# Fitting a nanobody to a bacterial aldolase

The target is 2,4-dihydroxyhept-2-ene-1,7-dioic acid aldolase from Alphaproteobacteria, or possibly one domain of it. The site is mostly helical, mixing lysines, arginines and histidines with hydrophobic patches.

Target sequence: MPTATASYQTENGRRYLIQLCKHFAHKIDVEYDAEHGGNGRCSFGPAAAKMSADDTGIRFALSAPDEESLDRGKGVIESHLVRFAFREKLERLDWKSAEPA

Starting binder, a 120-residue nanobody: QVQLVESGGGMVQPGGSLRLSCAASGFTFGDYDMSWVRRAPGKGPEWVSYIDSKGYLMIYADSVKGRFTISRDNAKNTLYLQMNSLKPEDTALYYCAREGQYEPSIYDYWGQGTQVTVSS

The predicted pose of the binder on its target:
Amino acid sequence: MPTATASYQTENGRRYLIQLCKHFAHKIDVEYDAEHGGNGRCSFGPAAAKMSADDTGIRFALSAPDEESLDRGKGVIESHLVRFAFREKLERLDWKSAEPA
Amino acid sequence: QVQLVESGGGMVQPGGSLRLSCAASGFTFGDYDMSWVRRAPGKGPEWVSYIDSKGYLMIYADSVKGRFTISRDNAKNTLYLQMNSLKPEDTALYYCAREGQYEPSIYDYWGQGTQVTVSS
Repeated sequence: MPTATASYQTENGRRYLIQLCKHFAHKIDVEYDAEHGGNGRCSFGPAAAKMSADDTGIRFALSAPDEESLDRGKGVIESHLVRFAFREKLERLDWKSAEPA
Repeated sequence: QVQLVESGGGMVQPGGSLRLSCAASGFTFGDYDMSWVRRAPGKGPEWVSYIDSKGYLMIYADSVKGRFTISRDNAKNTLYLQMNSLKPEDTALYYCAREGQYEPSIYDYWGQGTQVTVSS
């Protein structure tokens, strides 16, 4: 199963996690720490996303049944985070694929 | 200066199809998530479908899943809703709605709507 991870160093990691999860919570199945913003998970179509955050940043782990679904999931996360982090001028995430054993 | 103009509505028999269009102007269309929302006679607004700003994720209300397809053409600043297998309960005024960038599930601009009537 294709997987990818990314991280973004920022003091606002918890706020971005809440913002992202809250954005989708009324449309799809989302579970997240609404009080502290420490973790969350949701599905973007067939792609599954796990998120964690603290005062140093936000981290994403994405899995999908195929590379196209994985790439679409990356695009959803990236486009929204770039929008939310506009004051920090984030332009993209550096996604790293998990390597097969 | 933001404008959203819906078109493509009309009268159709049950089982028929219609394709709605929404022409966007006055803003950078490709930076915004978009939704279709409908209002049936005597009812409040009902969310129908969502598409993210880049067209990677499309989400549908259970009542239309499998029958409706949302799409967008960012080069033409146009949002679409293909409606197949239409039912009388799909009769409504259909609005193109722009999602707020920072306030989730809040629509900051709406069109004037296009009427869809499904009747034999």

Numbering runs sequentially along each chain and follows no antibody scheme. All structures and mutation effects here come from computation, not laboratory measurement. Each variant is made from, and compared with, the best design so far: the incumbent.

## CDR2 and the target's helices

What does D52→R do, given that the binder's aspartate only grazes target H80? It is predicted to impair binding severely, and the nanobody cannot be placed with confidence. A long, positive side chain probably fits poorly against this already basic surface.

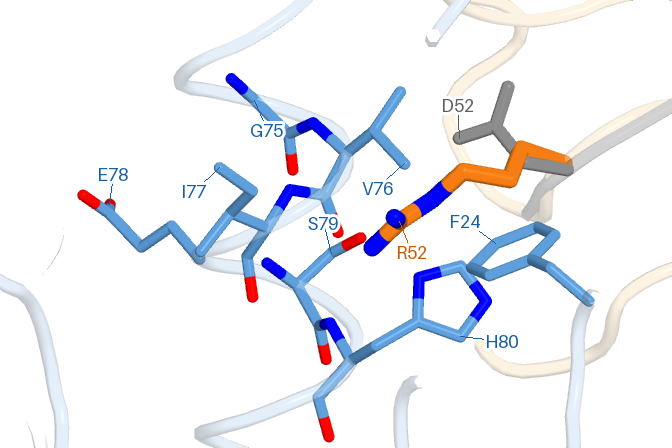
D52→R overlaid on the earlier pose near target V76, S79 and H80, with the old side chain gray, the new one orange and target residues blue. These views use one predicted model apiece and draw its polar contacts as dashes; the text goes by what most predictions agree on, which may be fewer bonds.

How about Y50→V with G55→A? The tyrosine rests against target F24 and K27, and the glycine backbone hydrogen-bonds to target R72. The pair is computed to be highly unfavorable and yields no reliable complex. Losing the ring may leave a gap, though neither mutation is tested alone.

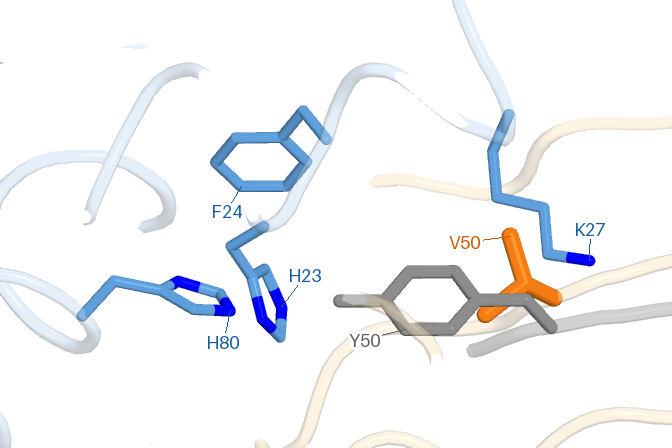
Y50→V beside target H23, F24, K27 and H80.

What follows from Y56→W, where the tyrosine lies against target R72 and G75? This is predicted to improve binding and becomes the incumbent. Tryptophan keeps both contacts and adds target V76, suggesting that its larger ring covers more hydrophobic surface. Elsewhere, binder S105 switches a hydrogen bond from target K27 to H26.

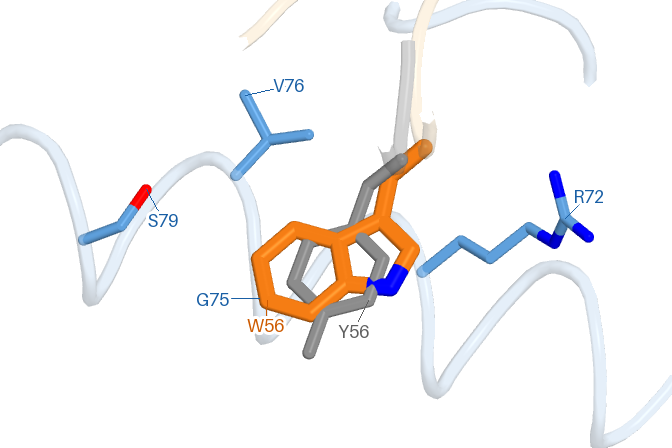
Y56→W with target R72, G75, V76 and S79.

## CDR3 around target H23, K27 and R83

Binder E99 forms a salt bridge with target K27, so what does E99→D do? By the model, this variant is less likely to bind. The bridge survives, but binder S105 loses its hydrogen bond to target H26. The shorter acid may pull the loop out of position.

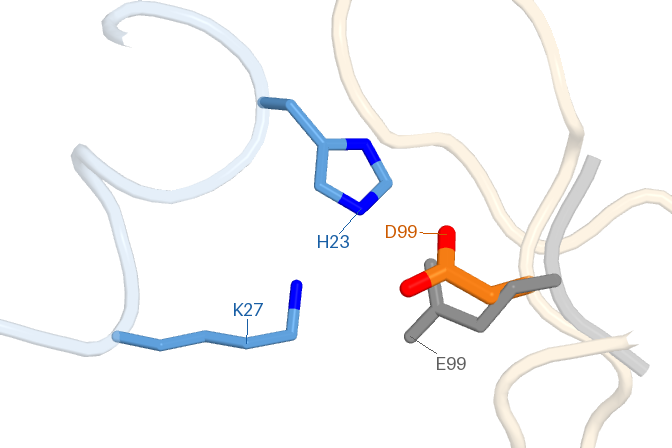
E99→D next to target H23 and K27.

And E99→Y, which replaces the same salt-bridging acid with a ring? It is predicted to be beneficial and is carried forward. Y99 lies against target H23 and K27, binder S53 gains a hydrogen bond to target R83, and binder P104 reaches target Q19 and F84. This broader fit seems to outweigh losing both the bridge and the contacts between binder S105 and target H26.

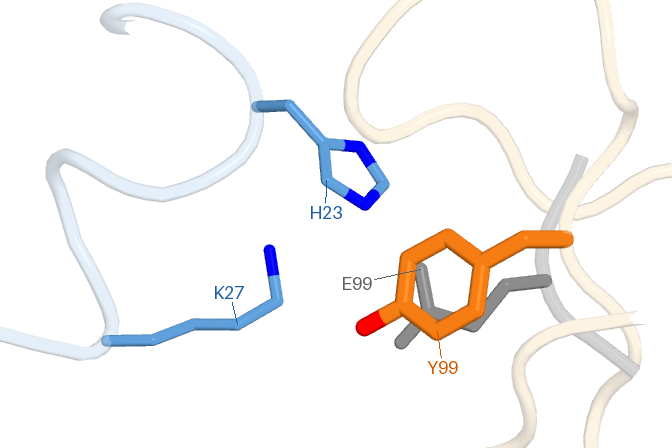
E99→Y next to target H23 and K27.

What happens with G100→A and S105→G together? G100 has no lasting target contact, while S105 touches target H23 and hydrogen-bonds to both H23 and K27. The combination is computed to be favorable, and both mutations are kept. A100 still has no steady partner, and G105 retains only a backbone hydrogen bond to H23, so the contacts do not explain the gain.

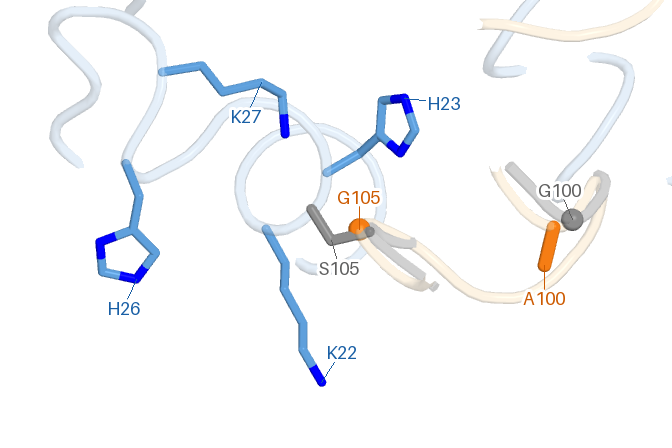
S105→G and G100→A with target K22, H23, H26 and K27.

Binder Q101 leans on target R83, so how does Q101→R fare? It is predicted to be strongly deleterious, with no dependable placement on the target. Two neighboring positive charges may be hard to accommodate in this version of the binder.

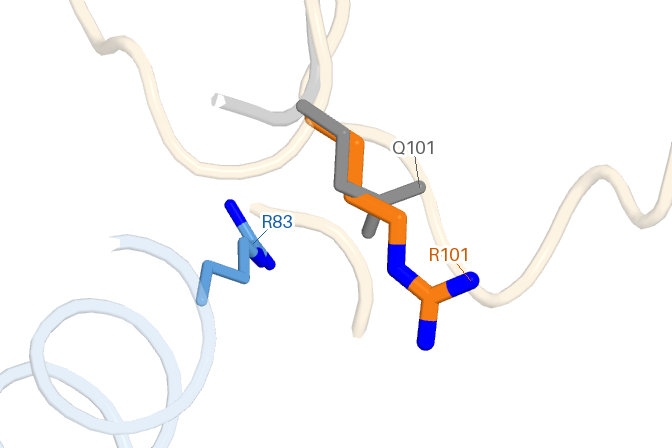
Q101→R overlaid on the earlier pose beside target R83.

Does G105→S matter, restoring serine where glycine bonds to target H23 through its backbone? The reversal is predicted to be neutral, and the incumbent keeps glycine. Serine adds hydrogen bonds to target K27 and the H23 backbone without evident benefit. This points to A100 as the source of the earlier gain, perhaps through loop shape.

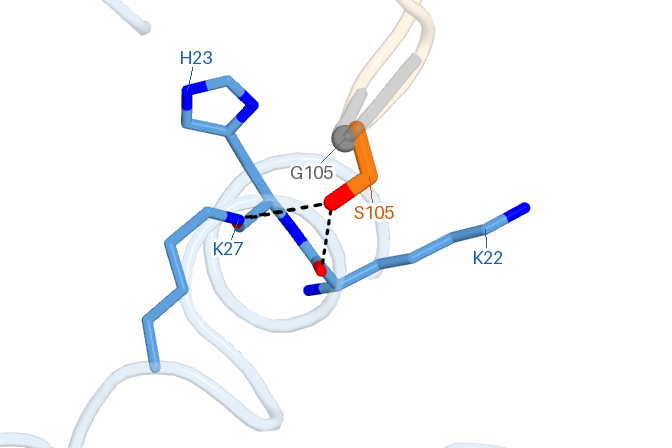
G105→S with target K22, H23 and K27.

What about Y102→A, where the ring sits against target R83 and F86? The mutation is predicted to impair binding. Alanine merely brushes target Q19 and is probably too small to replace the lost packing.

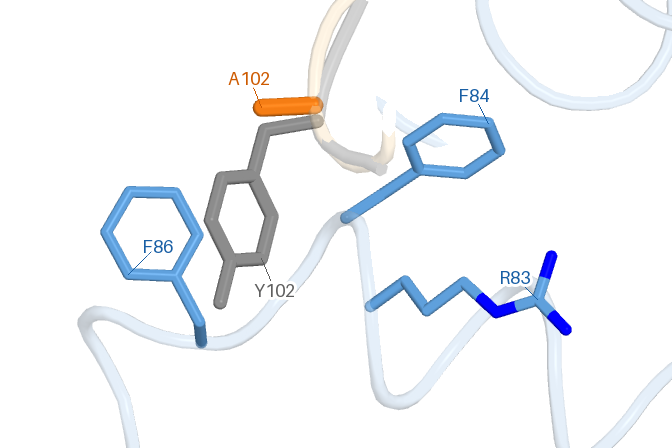
Y102→A near target R83, F84 and F86.

## CDR1 and its neighboring loops

How do D31→Q, D33→L, P104→Y and G105→Y behave together? D31 grazes target R83, while D33 forms a salt bridge with it and hydrogen-bonds to target H23 and H80. P104 nestles among target Q19, K22, H23 and F84, and the G105 backbone bonds to H23. By the model, binding is far less likely, and no trustworthy complex emerges. Lost polar bonds and crowding by two tyrosines are both plausible causes.

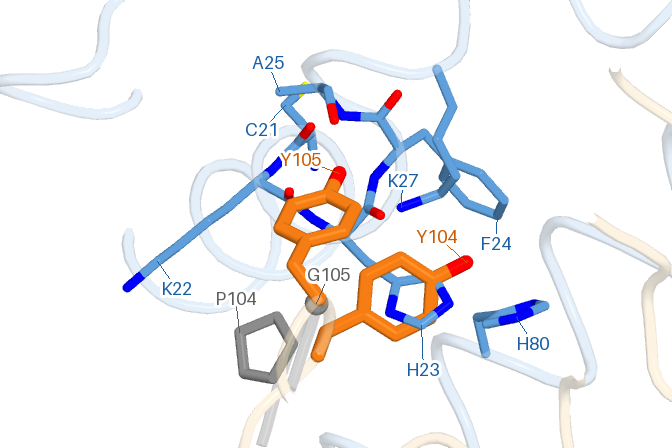
P104→Y and G105→Y overlaid on the earlier pose near target K22, H23, F24 and K27.

Does G30→S register, at a position with no persistent target contact? It is computed to make essentially no difference and is not adopted. Serine finds no steady partner either, which likely explains the indifference.

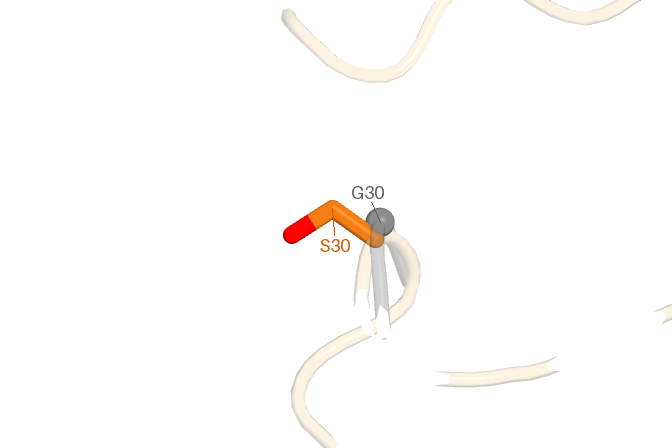
G30→S, with no target residue close enough to be drawn.

What comes of S53→F, G55→R, Y99→R and E103→L? S53 hydrogen-bonds to target R83 and Y99 rests on target H23, while G55 and E103 skim target R72 and F84, respectively. The set is predicted to be highly deleterious, leaving the binder's placement uncertain. The added positive charge may suit this basic site poorly, but individual effects cannot be separated.

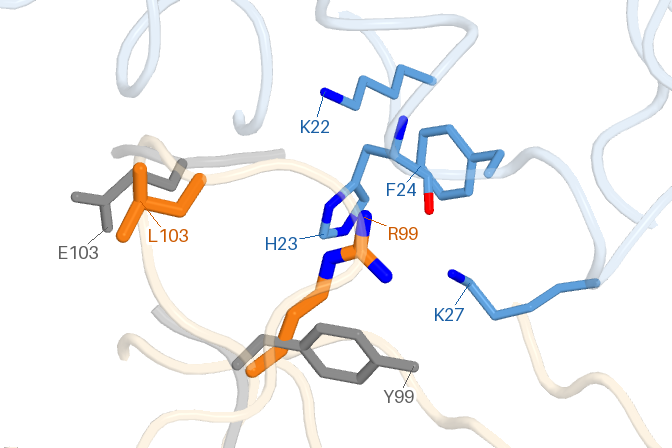
Y99→R and E103→L overlaid on the earlier pose near target K22, H23, F24 and K27.

What if D33→E, W56→Y, Y99→E and Q101→L arrive together? D33 bonds to target H23, H80 and R83, and W56 covers target R72, G75 and V76. Y99 and Q101 touch target H23 and R83, respectively. The result is computed to be very unfavorable, with no convincing bound arrangement. Two of the mutations undo earlier gains, and a longer acid at 33 may also strain its bonds.

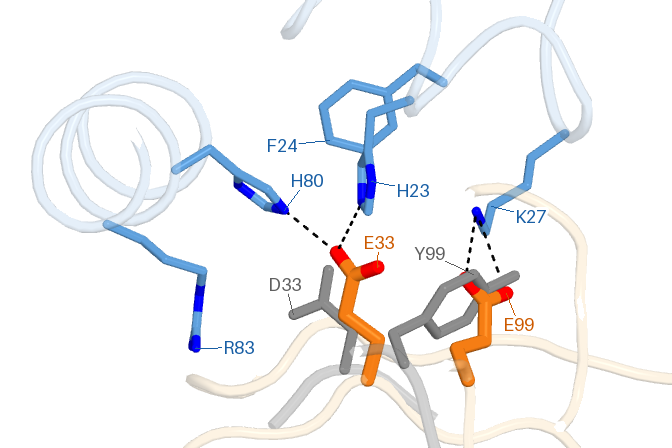
D33→E and Y99→E with target H23, K27, H80 and R83.

## Across the interface, from target R72 to F86

How does W56→H fare on the patch of target R72, G75 and V76 that tryptophan covers? It is predicted to impair binding greatly. Histidine keeps only R72, and the nanobody shifts on the target. Together with the tyrosine comparison, this suggests a preference for a large, hydrophobic ring.

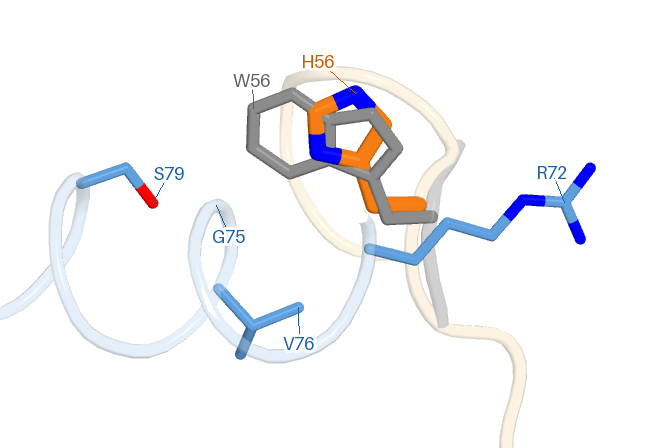
W56→H with target R72, G75, V76 and S79.

What do D33→P, G55→E, L57→V and G105→A do as a group? D33 ties together target H23, H80 and R83, and G55 lightly touches target R72. L57 fits against target F24, F44 and V76, and the G105 backbone bonds to target H23. The model rates this variant much less likely to bind and cannot position it reliably. Proline cannot supply aspartate's bonds and valine may underfill the hydrophobic patch, so several losses could contribute.

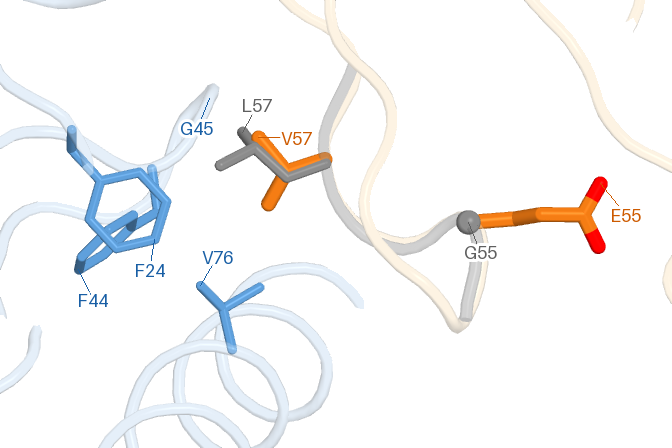
L57→V and G55→E overlaid on the earlier pose near target F24, F44, G45 and V76.

What does D33→F do alone, replacing the acid bonded to target H23, H80 and R83? It is predicted to be severely deleterious. The ring touches all three residues but makes none of the polar bonds, which probably matter more than bulk here. Binder D31 and Y50 gain hydrogen bonds to target R83 and H23, respectively, but binder S53 and Y102 lose their hold on R83, and W56 loses target V76.

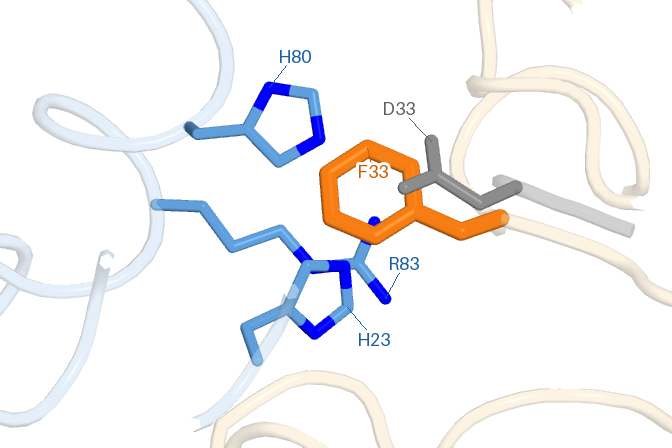
D33→F among target H23, H80 and R83.

How about L57→F with Y102→F? The leucine contacts target F24, F44 and V76, and the tyrosine contacts target R83 and F86. This pair is computed to be strongly unfavorable. F57 trades V76 for target I28 and G45, while F102 keeps only F86. Either lost contact could be responsible.

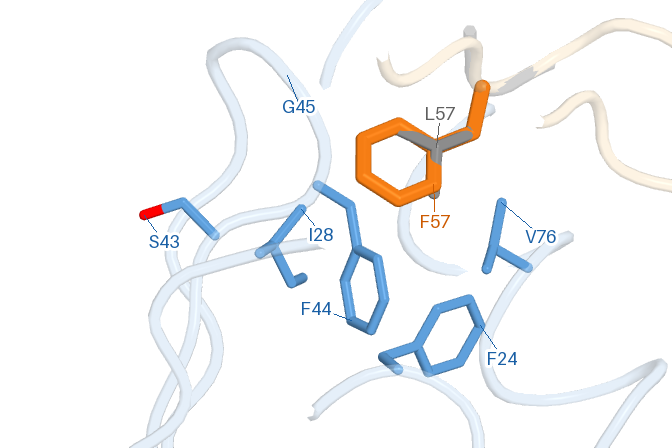
L57→F with target F24, I28, F44, G45 and V76.

What follows from P104→T, where proline meets target Q19, K22, H23 and F84? Binding is predicted to suffer badly. Threonine keeps only K22 and H23, and binder G105 loses its backbone hydrogen bond to H23. Proline's rigid ring likely both fills this space and orients the neighboring backbone.

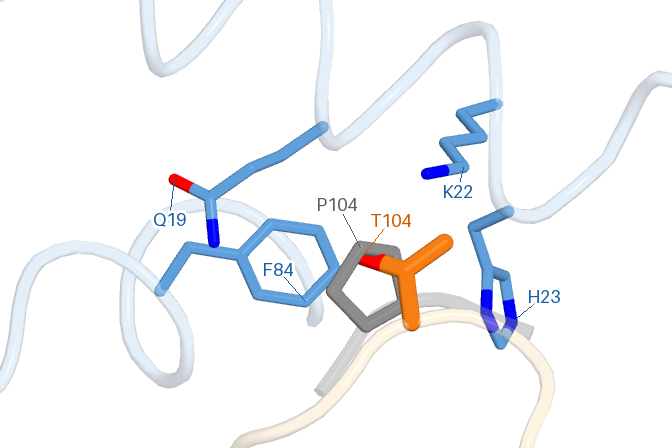
P104→T with target Q19, K22, H23 and F84.

What results from G55→A, M58→W, Q101→R and I106→E? G55 grazes target R72 and Q101 rests on target R83, while M58 and I106 have no stable target contacts. The set is predicted to improve binding, and all four mutations enter the incumbent. W58 now lies against R72, while A55 and E106 have no steady partners. R101 touches R83 despite their like charges.

Since Q101→R alone is computed to be very unfavorable, its effect evidently depends on its companions. The new tryptophan packing may compensate, or E106 may offset the added charge, but no variant isolates either.

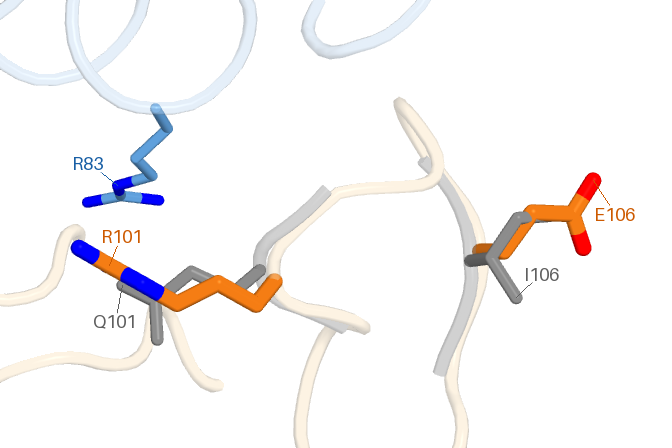
Q101→R and I106→E with target R83.

## The whole interface

This last variant is the best overall, with a confidently modelled interface, and it is predicted to be far more likely to bind than the start. It carries G55→A, Y56→W, M58→W, E99→Y, G100→A, Q101→R, S105→G and I106→E.

Final sequence: QVQLVESGGGMVQPGGSLRLSCAASGFTFGDYDMSWVRRAPGKGPEWVSYIDSKAWLWIYADSVKGRFTISRDNAKNTLYLQMNSLKPEDTALYYCARYARYEPGEYDYWGQGTQVTVSS

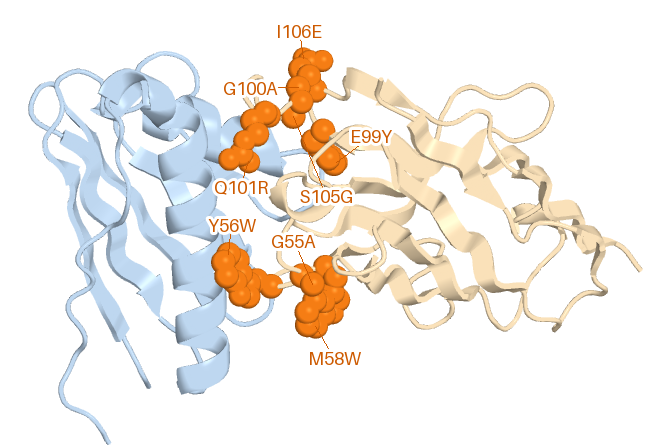
The final complex, with the target pale blue, the binder pale orange and side chains that differ from the start shown as orange spheres.

The predictions favor a short acid at binder position 33, bonded to target H23, H80 and R83, surrounded by well-fitted hydrophobic packing. That means tryptophan at 56 over target R72, G75 and V76, and tyrosine at 99 against target H23 and K27. It also means tyrosine at 102 on target R83 and F86, and proline at 104 between target H23 and F84. Binder Y50, L57, W58 and A100 look worth keeping too, though their evidence comes from combined mutations.

Binder positions 30 and 105 accept either glycine or serine. The predictions disfavor smaller side chains at 56 and 102, a hydrophobic replacement for D33, and arginine introduced on its own at 52 or 101, facing this basic site.